Biochemist: The target is the Ti-type conjugative transfer relaxase TraA from Sphingobium yanoikuyae, possibly just one domain: MKGGIHRISSDRFIADWQSSDSQRQALSRSGDHNASGKVREAMAGMAKGLERDPQLESLLRNRTQELGLSSQSGQSLSQDLQRHLGRSLGRGLGL

The starting nanobody, numbered sequentially, is: QVQLVESGGGSVQPGESLRLSCQASGRSIEDFAVAWYRQAPGKQRELVARIFIVGLTLYGDSAWGRFTISRDNTRNTVYLQMTSLNVEDTAVYYCNGVGPPRGRGGRPEDYWGRGTQVTVSS

This is the structural model for those sequences.
């Protein structure tokens, strides 16, 4: 395993997460809720995929602030990210 | 000095196909999440398709079963294959790429092409 490959993979995941979260919010603000929902579903799929990639998941745990997580639970990173998607979209979740 | 250059636009008749290309220079296309947007005159820019850095794809409503986004790392290019084109697909199509942050905790890099015109008319 080349040492730089895992760091590149976590950078790529973070870039996808940040850019798609920004896109999701912009689509919602413009009223395109169907497209915004599709982006959210894809992001949830990315988060779920970490359950099959423990090396990437481990690297991302050191970078949770870049993923927009303000606190960490004892749950998996996949669950934390999916919870964040509900929290960041829905100000109606009481945050 | 990363650049994204769109090509493959043109004039076609309804029902025909086109393939758009977004070629990166200065950096590998595999480092970018790439999206195609389009903008018709007098309308807001809309998302057509996106391919994530990690390989997932998604499609906007306008692409409904007719368009396919793909990536060819050996040619440093993302494609949008468009089929069953109709006049409502007439627009300037833009390629957008977002890559990993360059510095510690930095924001992702964000690049746009200048666009390529697609015109569908009889």
């Amino acid at each position: 395993m080349k040492g730089g490959i895992h760091r590149i993979s976590s950078d790529r995941f973070i870039a996808d997460w940040q850019s798609s979260d920004s896109q999701r919010q912009a689509l919602s603000r413009s009223g395109d809720h169907n497209a915004s929902g599709k982006v959210r579903e894809a992001m949830a799929g990315m988060a779920k995929g970490l359950e099959r990639d423990p090396q990437l998941e481990s690297l991302l745990r050191n970078r949770t602030q870049e993923l927009g997580l303000s606190s960490q639970s004892g749950q998996s990173l996949s669950q934390d990210l999916q919870r964040h998607l509900g929290r960041s979209l829905g100000r109606g979740l009481g945050l | 000095q990363v650049q994204l250059v769109e090509s493959g636009g043109g004039s076609v008749q309804p029902g025909e196909s086109l393939r758009l290309s977004c070629q990166a220079s200065g950096r590998s296309i595999e480092d970018f999440a790439v999206a195609w947007y389009r903008q018709a005159p007098g309308k807001q820019r809309e998302l057509v398709a996106r391919i994530f850095i990690v390989g997932l794809t998604l499609y906007g409503d306008s692409a409904w079963g007719r368009f396919t986004i793909s990536r060819d790392n050996t040619r440093n290019t993302v494609y949008l294959q468009m089929t069953s084109l109709n006049v409502e697909d007439t627009a300037v199509y833009y390629c957008n790429g977002v890559g990993p942050p360059r510095g510690r905790g930095g924001r992702p890099e964000d690049y746009w092409g200048r666009g390529t015109q697609v015109t569908v008319s009889s």

Structural biologist: All structures and outcomes here are a model's predictions, plausible but unverified by measurement.

Biochemist: The first mutant has A to H at position 33 and L to D at position 58. Binder A33 grazes target D16 and S19, and L58 rests on target V39. Is this tolerated without loss of affinity?

Structural biologist: No, much predicted affinity is lost, and no reliable pose emerges. A charge against greasy V39 may be costly, as may the bulkier histidine. The starting design remains the running best.

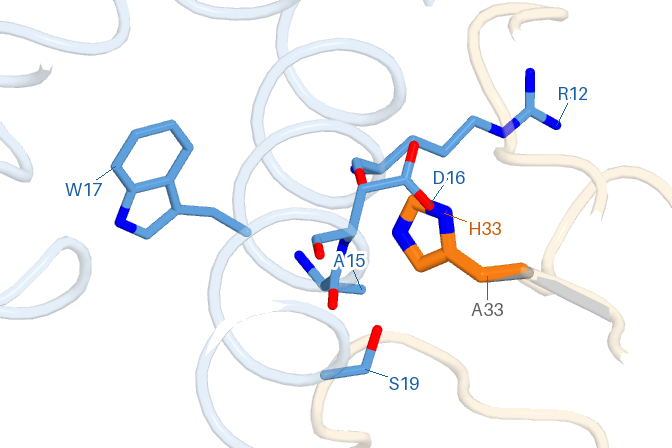
A to H at position 33, overlaid on the earlier pose near target D16 and S19, with the old side chain gray, the new orange and target residues blue. Here and below, any dashes link polar atoms that lie close in one sampled model; the text follows the consensus of the predictions, so the two can differ.

Biochemist: Next is I to V at position 53, in CDR2. The isoleucine lies against target R12 and D16, and its backbone hydrogen-bonds to D16. Would binding be unaffected?

Structural biologist: No, predicted binding drops sharply, with no dependable pose. Valine is only one carbon smaller, which suggests that a close fit matters here.

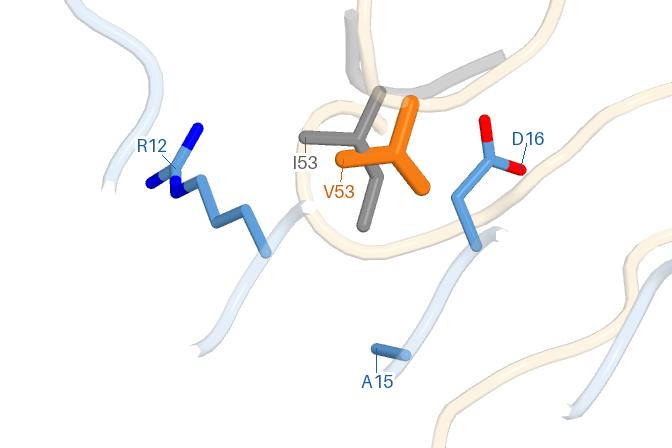
I to V at position 53, with target R12, A15 and D16.

Biochemist: Take A to S at position 35, F to I at 52 and G to S at 99. Binder F52 contacts target D16, S20, A42 and M46, while A35 skims target Q23 and G99 skims A15. How does that look?

Structural biologist: Poor; modelled binding deteriorates greatly and the placement is uncertain. I suspect the lost ring, which bridges two helical stretches, but these replacements cannot be separated.

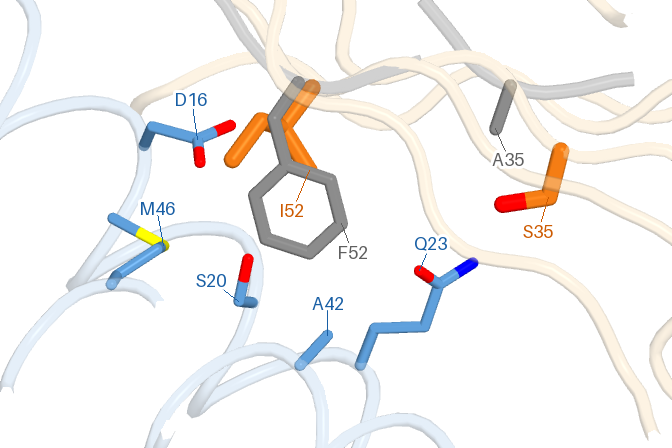
F to I at position 52 and A to S at 35, with target D16, S20, Q23, A42 and M46.

Biochemist: Now F to Y at position 52, L to M at 56 and G to S at 106. Beside that bridging ring, L56 brushes target A42 and M46; G106 has no lasting contact. Worse or better?

Structural biologist: Worse, most likely, with no trustworthy pose predicted. Tyrosine's hydroxyl may suit that partly greasy site badly, though the other replacements could contribute.

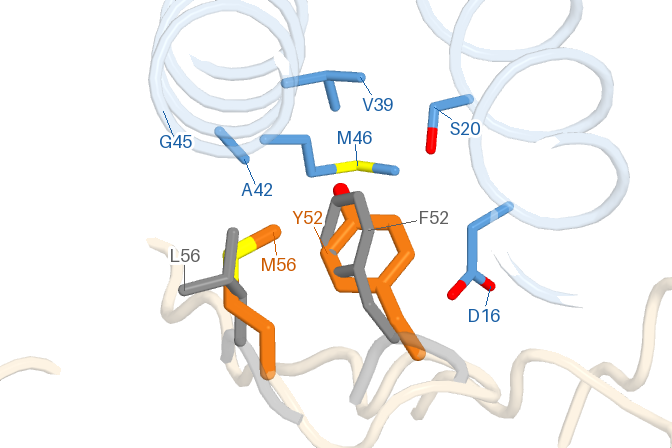
F to Y at position 52 and L to M at 56, with target D16, S20, A42 and M46.

Biochemist: Are F to L at position 52, L to D at 56 and G to N at 105 tolerated? The first two sit by target A42 and M46, and G105 grazes target E66.

Structural biologist: No, predicted affinity falls and the pose is unresolved. A smaller side chain beside a new charge could weaken the hydrophobic contact.

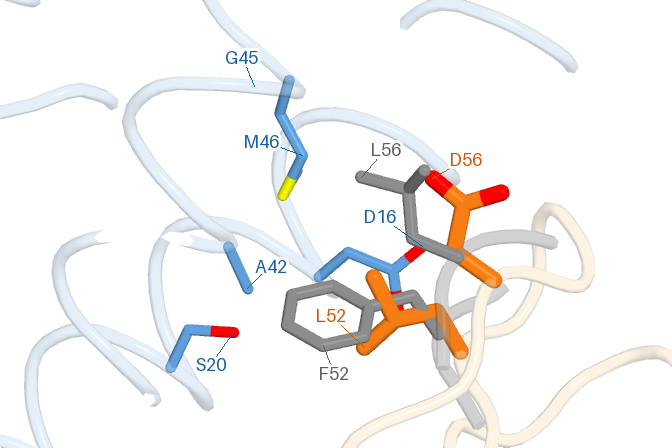
F to L at position 52 and L to D at 56, with target D16, S20, A42 and M46.

Biochemist: Consider A to Y at position 33, V to M at 54 and Y to Q at 59. Binder A33 skims target D16 and S19; the backbones of V54 and Y59 hydrogen-bond to target D16 and K38, respectively. Would binding stay the same?

Structural biologist: No, it is predicted to drop steeply, without a credible pose. Both rings tried at 33 accompany large losses, so space may be tight, but neither comes alone.

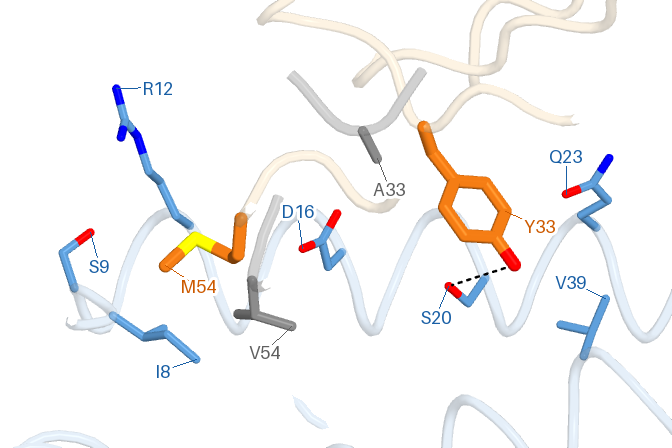
V to M at position 54 and A to Y at 33, with target R12, D16 and S20.

Biochemist: How about L to Y at position 56, P to A at 100 and P to S at 101? Binder L56 brushes target A42 and M46. In CDR3, P100 presses on target D11, R12 and A15, and P101 grazes D11 and Q18.

Structural biologist: Promising: predicted binding improves, and this becomes the running best. Y56 settles against target M46, while A100 only skims A15 and S101 makes no persistent contact. Aromatic rings pair well with methionine, though removing the prolines may also help.

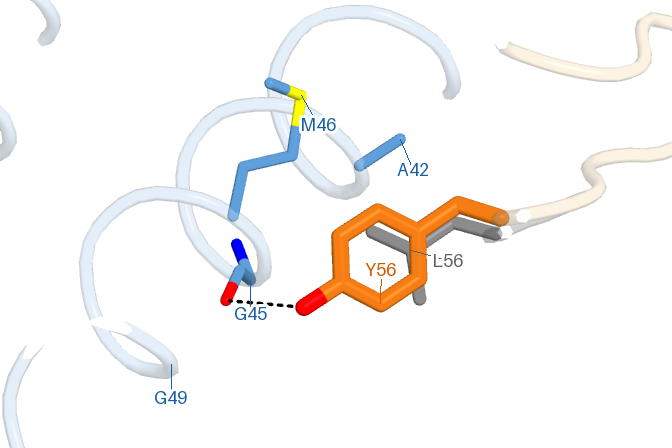
L to Y at position 56, with target A42, G45, M46 and G49.

Biochemist: On that background, does L to V at position 58, which rests on target V39, make binding worse or better?

Structural biologist: Better, most likely, so it joins the running best. In the model, V58 touches both target K38 and V39, binder V54 gains target M46, and Y56 gains G45. The shorter side chain may let CDR2 sit closer, although binder D61 also nears the like-charged target D32.

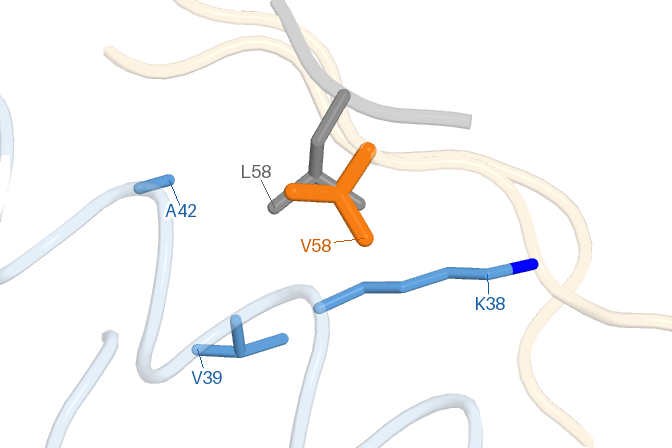
L to V at position 58, with target K38, V39 and A42.

Biochemist: Next come Y to E at position 56, A to P at 100 and S to R at 101. In this model, Y56 covers target A42, G45 and M46 and hydrogen-bonds to G45's backbone; A100 meets target D11 and R12, and S101 grazes D11. Is affinity preserved?

Structural biologist: No, the predicted loss is large. E56 has no stable contact, P100 meets target A15, and R101 lies against Q18, hydrogen-bonding through backbone. Two salt bridges disappear, binder D31 to target R12 and binder R50 to target D16, which may outweigh the new contacts.

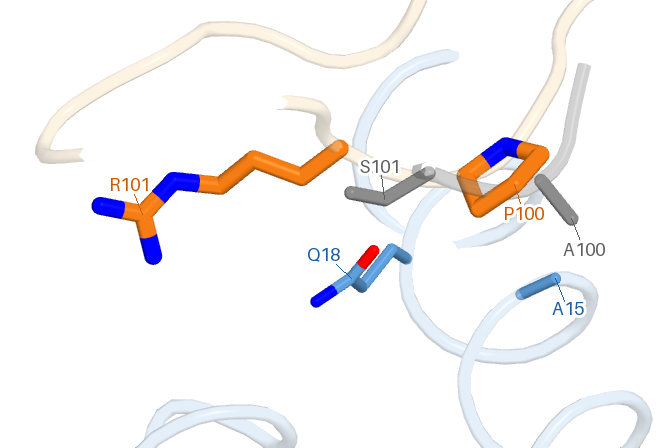
A to P at position 100 and S to R at 101, with the old binder overlaid on the new pose beside target A15 and Q18.

Biochemist: Would G to A at position 99 with D to E at 110 leave binding unaffected? Binder G99 skims target A15, and D110 has no regular partner.

Structural biologist: No, predicted binding rises, and both enter the running best. The contacts don't explain it: these positions touch no more than before, and binder D61 stops resting on target N34. Alanine might stiffen CDR3.

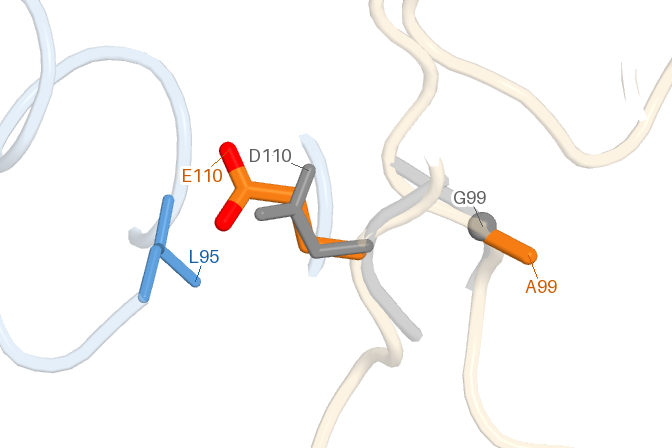
G to A at position 99 and D to E at 110, with target L95.

Biochemist: How do V to I at position 54 and S to P at 101 look? Binder V54 touches target M46 and bonds to D16 through its backbone; S101 grazes target D11.

Structural biologist: Poor; computed binding deteriorates. I54 keeps both interactions and P101 brushes target D11 and A15, so the contacts reveal no clear cause.

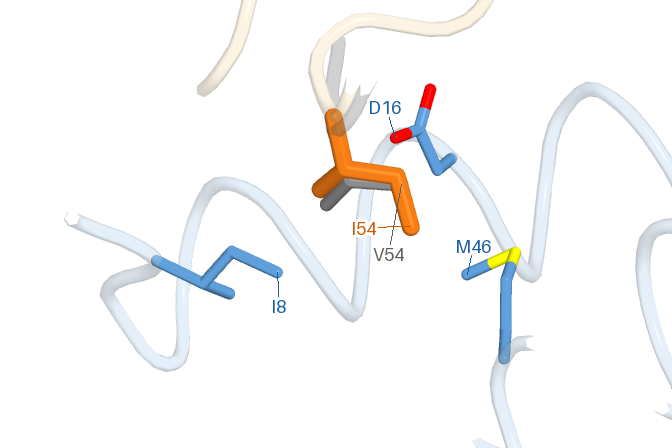
V to I at position 54, with target I8, D16 and M46.

Biochemist: Is F to L at position 52 worse or better on its own? The ring still spans target D16, S20, A42 and M46.

Structural biologist: Much worse, the model predicts. Leucine retains only D16, and the pose shifts. Binder R50 loses its salt bridge to target D16, and V54 leaves target M46. The ring apparently holds the two helical stretches against the loop.

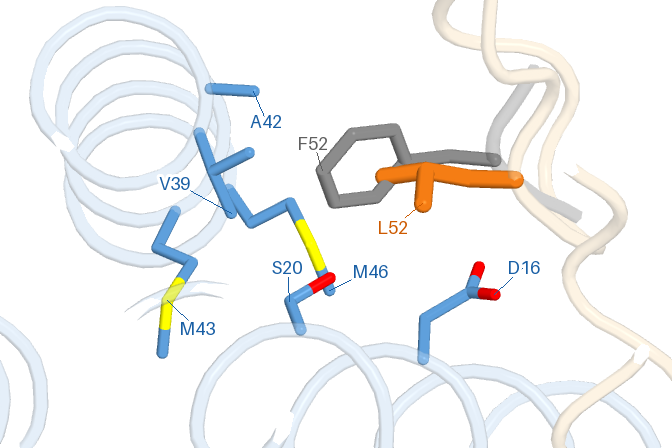
F to L at position 52, with target D16, S20, A42 and M46.

Biochemist: Are F to Y at position 52, Y to Q at 56 and A to V at 99 tolerated? Both original rings contact target M46, Y56 also engages G45, and A99 skims target A15.

Structural biologist: No, predicted affinity falls heavily, leaving no convincing pose. Disturbing both contacts with M46 may be responsible, but no replacement is isolated.

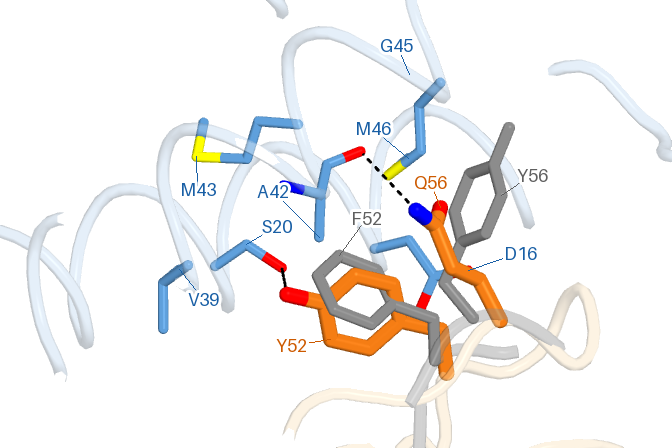
F to Y at position 52 and Y to Q at 56, with target D16, A42, G45 and M46.

Biochemist: Take V to T at position 54, Y to E at 56 and E to D at 110. Binder V54 engages target D16 and M46, Y56 engages G45 and M46, and E110 has no steady partner. Would binding be unaffected?

Structural biologist: Yes, essentially, in the prediction, and the running best stands. T54 keeps the backbone bond to D16, E56 merely brushes target A42, and both leave M46. Binder D61 regains target N34. So tyrosine at 56 seems dispensable, and glutamate there probably cannot alone explain the earlier large loss.

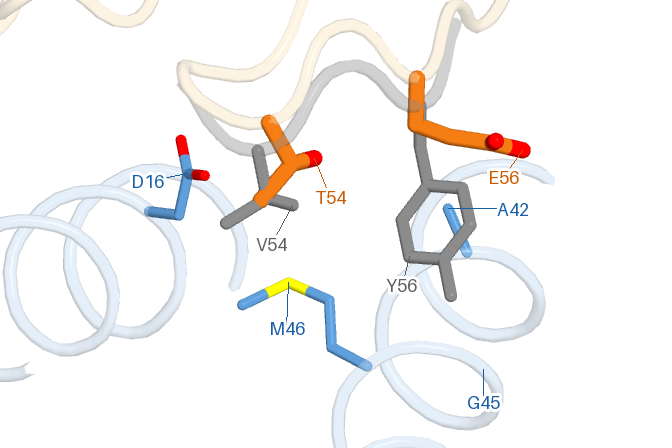
Y to E at position 56 and V to T at 54, with target D16, A42, G45 and M46.

Biochemist: How do V to F at position 58 and Y to R at 59 look? Binder V58 sits on target K38 and V39, and Y59's backbone hydrogen-bonds to K38.

Structural biologist: Poor; predicted binding deteriorates greatly. F58 contacts target V39 and A42, while R59 only grazes K38. Binder R50 loses its bridge to target D16, and Y56 its bond to G45. The ring may displace the loop, or arginine may be repelled by K38.

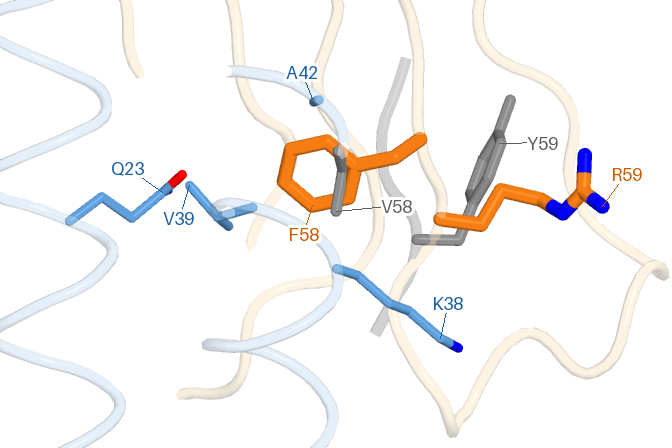
V to F at position 58 and Y to R at 59, with target K38, V39 and A42.

Biochemist: Now V to P at position 58, A to G at 99 and A to P at 100. These originally touch target K38 and V39, skim A15, and rest on R12, respectively. Worse or better?

Structural biologist: Most likely neither, so the running best stays. The predicted pose shifts: P58 meets target A42, G99 brushes S19 and P100 meets A15. The salt bridges to target R12 and D16 go, but one from binder framework R45 to target D32 appears and may compensate.

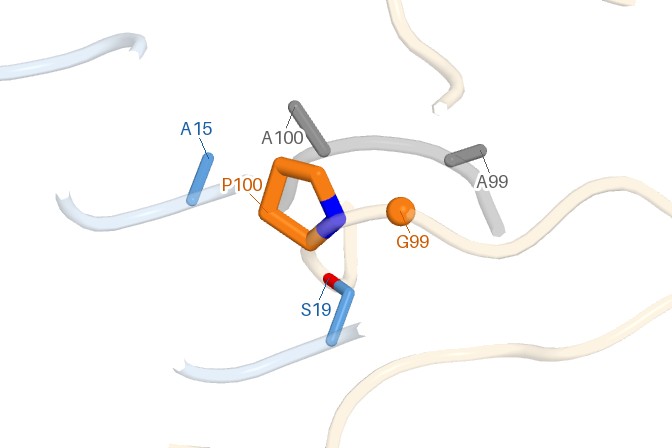
A to P at position 100 and A to G at 99, with the old binder overlaid on the new pose beside target A15 and S19.

Biochemist: Is I to V at position 53 tolerated in the present background? Isoleucine still lies against target R12 and D16, with its backbone bond to D16.

Structural biologist: No, predicted affinity drops sharply. Valine keeps those contacts, but binder R50 trades its salt bridge with target D16 for contacts at S20 and Q23, and A100 leaves target R12. The extra carbon may help position these neighbours.

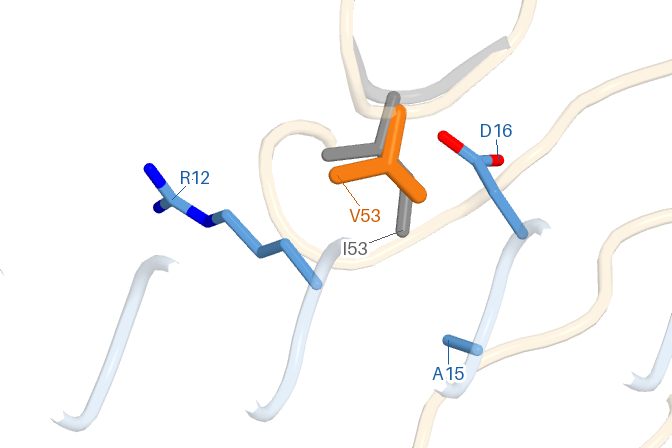
I to V at position 53, with target R12, A15 and D16.

Biochemist: Would I to V at position 53 with A to M at 35 leave binding unaffected? Binder I53 has those same contacts, and A35 grazes target Q23.

Structural biologist: No, predicted binding drops, though less steeply. Both positions keep their contacts, and binder Y56 gains target A42. However, Y56's bond to target G45 disappears, as do the links from binder Y59 and D61 to target K38, perhaps reflecting a less secure CDR2.

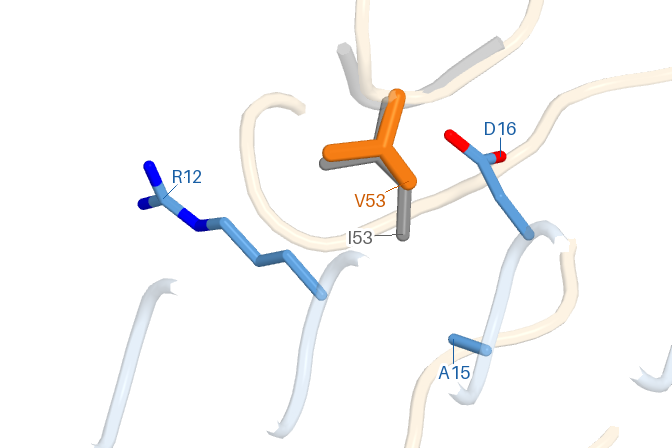
I to V at position 53, with target R12, A15 and D16 nearby.

Biochemist: Which design is best overall?

Structural biologist: The one carrying Y56, V58, A99, A100, S101 and E110. Its predicted binding is far better than the start's, with a confidently modelled interface: QVQLVESGGGSVQPGESLRLSCQASGRSIEDFAVAWYRQAPGKQRELVARIFIVGYTVYGDSAWGRFTISRDNTRNTVYLQMTSLNVEDTAVYYCNGVAASRGRGGRPEEYWGRGTQVTVSS

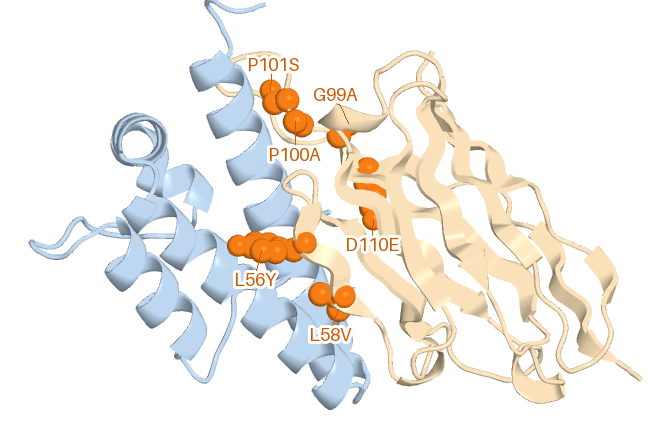
The final complex, with the target pale blue, the binder pale orange and side chains differing from the start as orange spheres.

Biochemist: What does this target want from a binder?

Structural biologist: The predictions favor a closely fitting CDR2, with phenylalanine at 52 spanning target D16, S20, A42 and M46, and isoleucine at 53 against R12 and D16. Compact valine beats leucine at 58, beside target K38 and V39. Tyrosine suits 56, over G45 and M46, without being essential.

Around that core, the favored design pairs binder D31 with target R12, R50 with D16, and D61 with K38. Backbone hydrogen bonds run from binder 53 and 54 to target D16, and from 59 to K38. Small residues suit CDR3 positions 99 to 101, though their individual contributions are unresolved.

The predictions argue most clearly against replacing F52 or shortening I53. Rings at 33, and aspartate or phenylalanine at 58, also look risky, but that evidence comes only from combined replacements.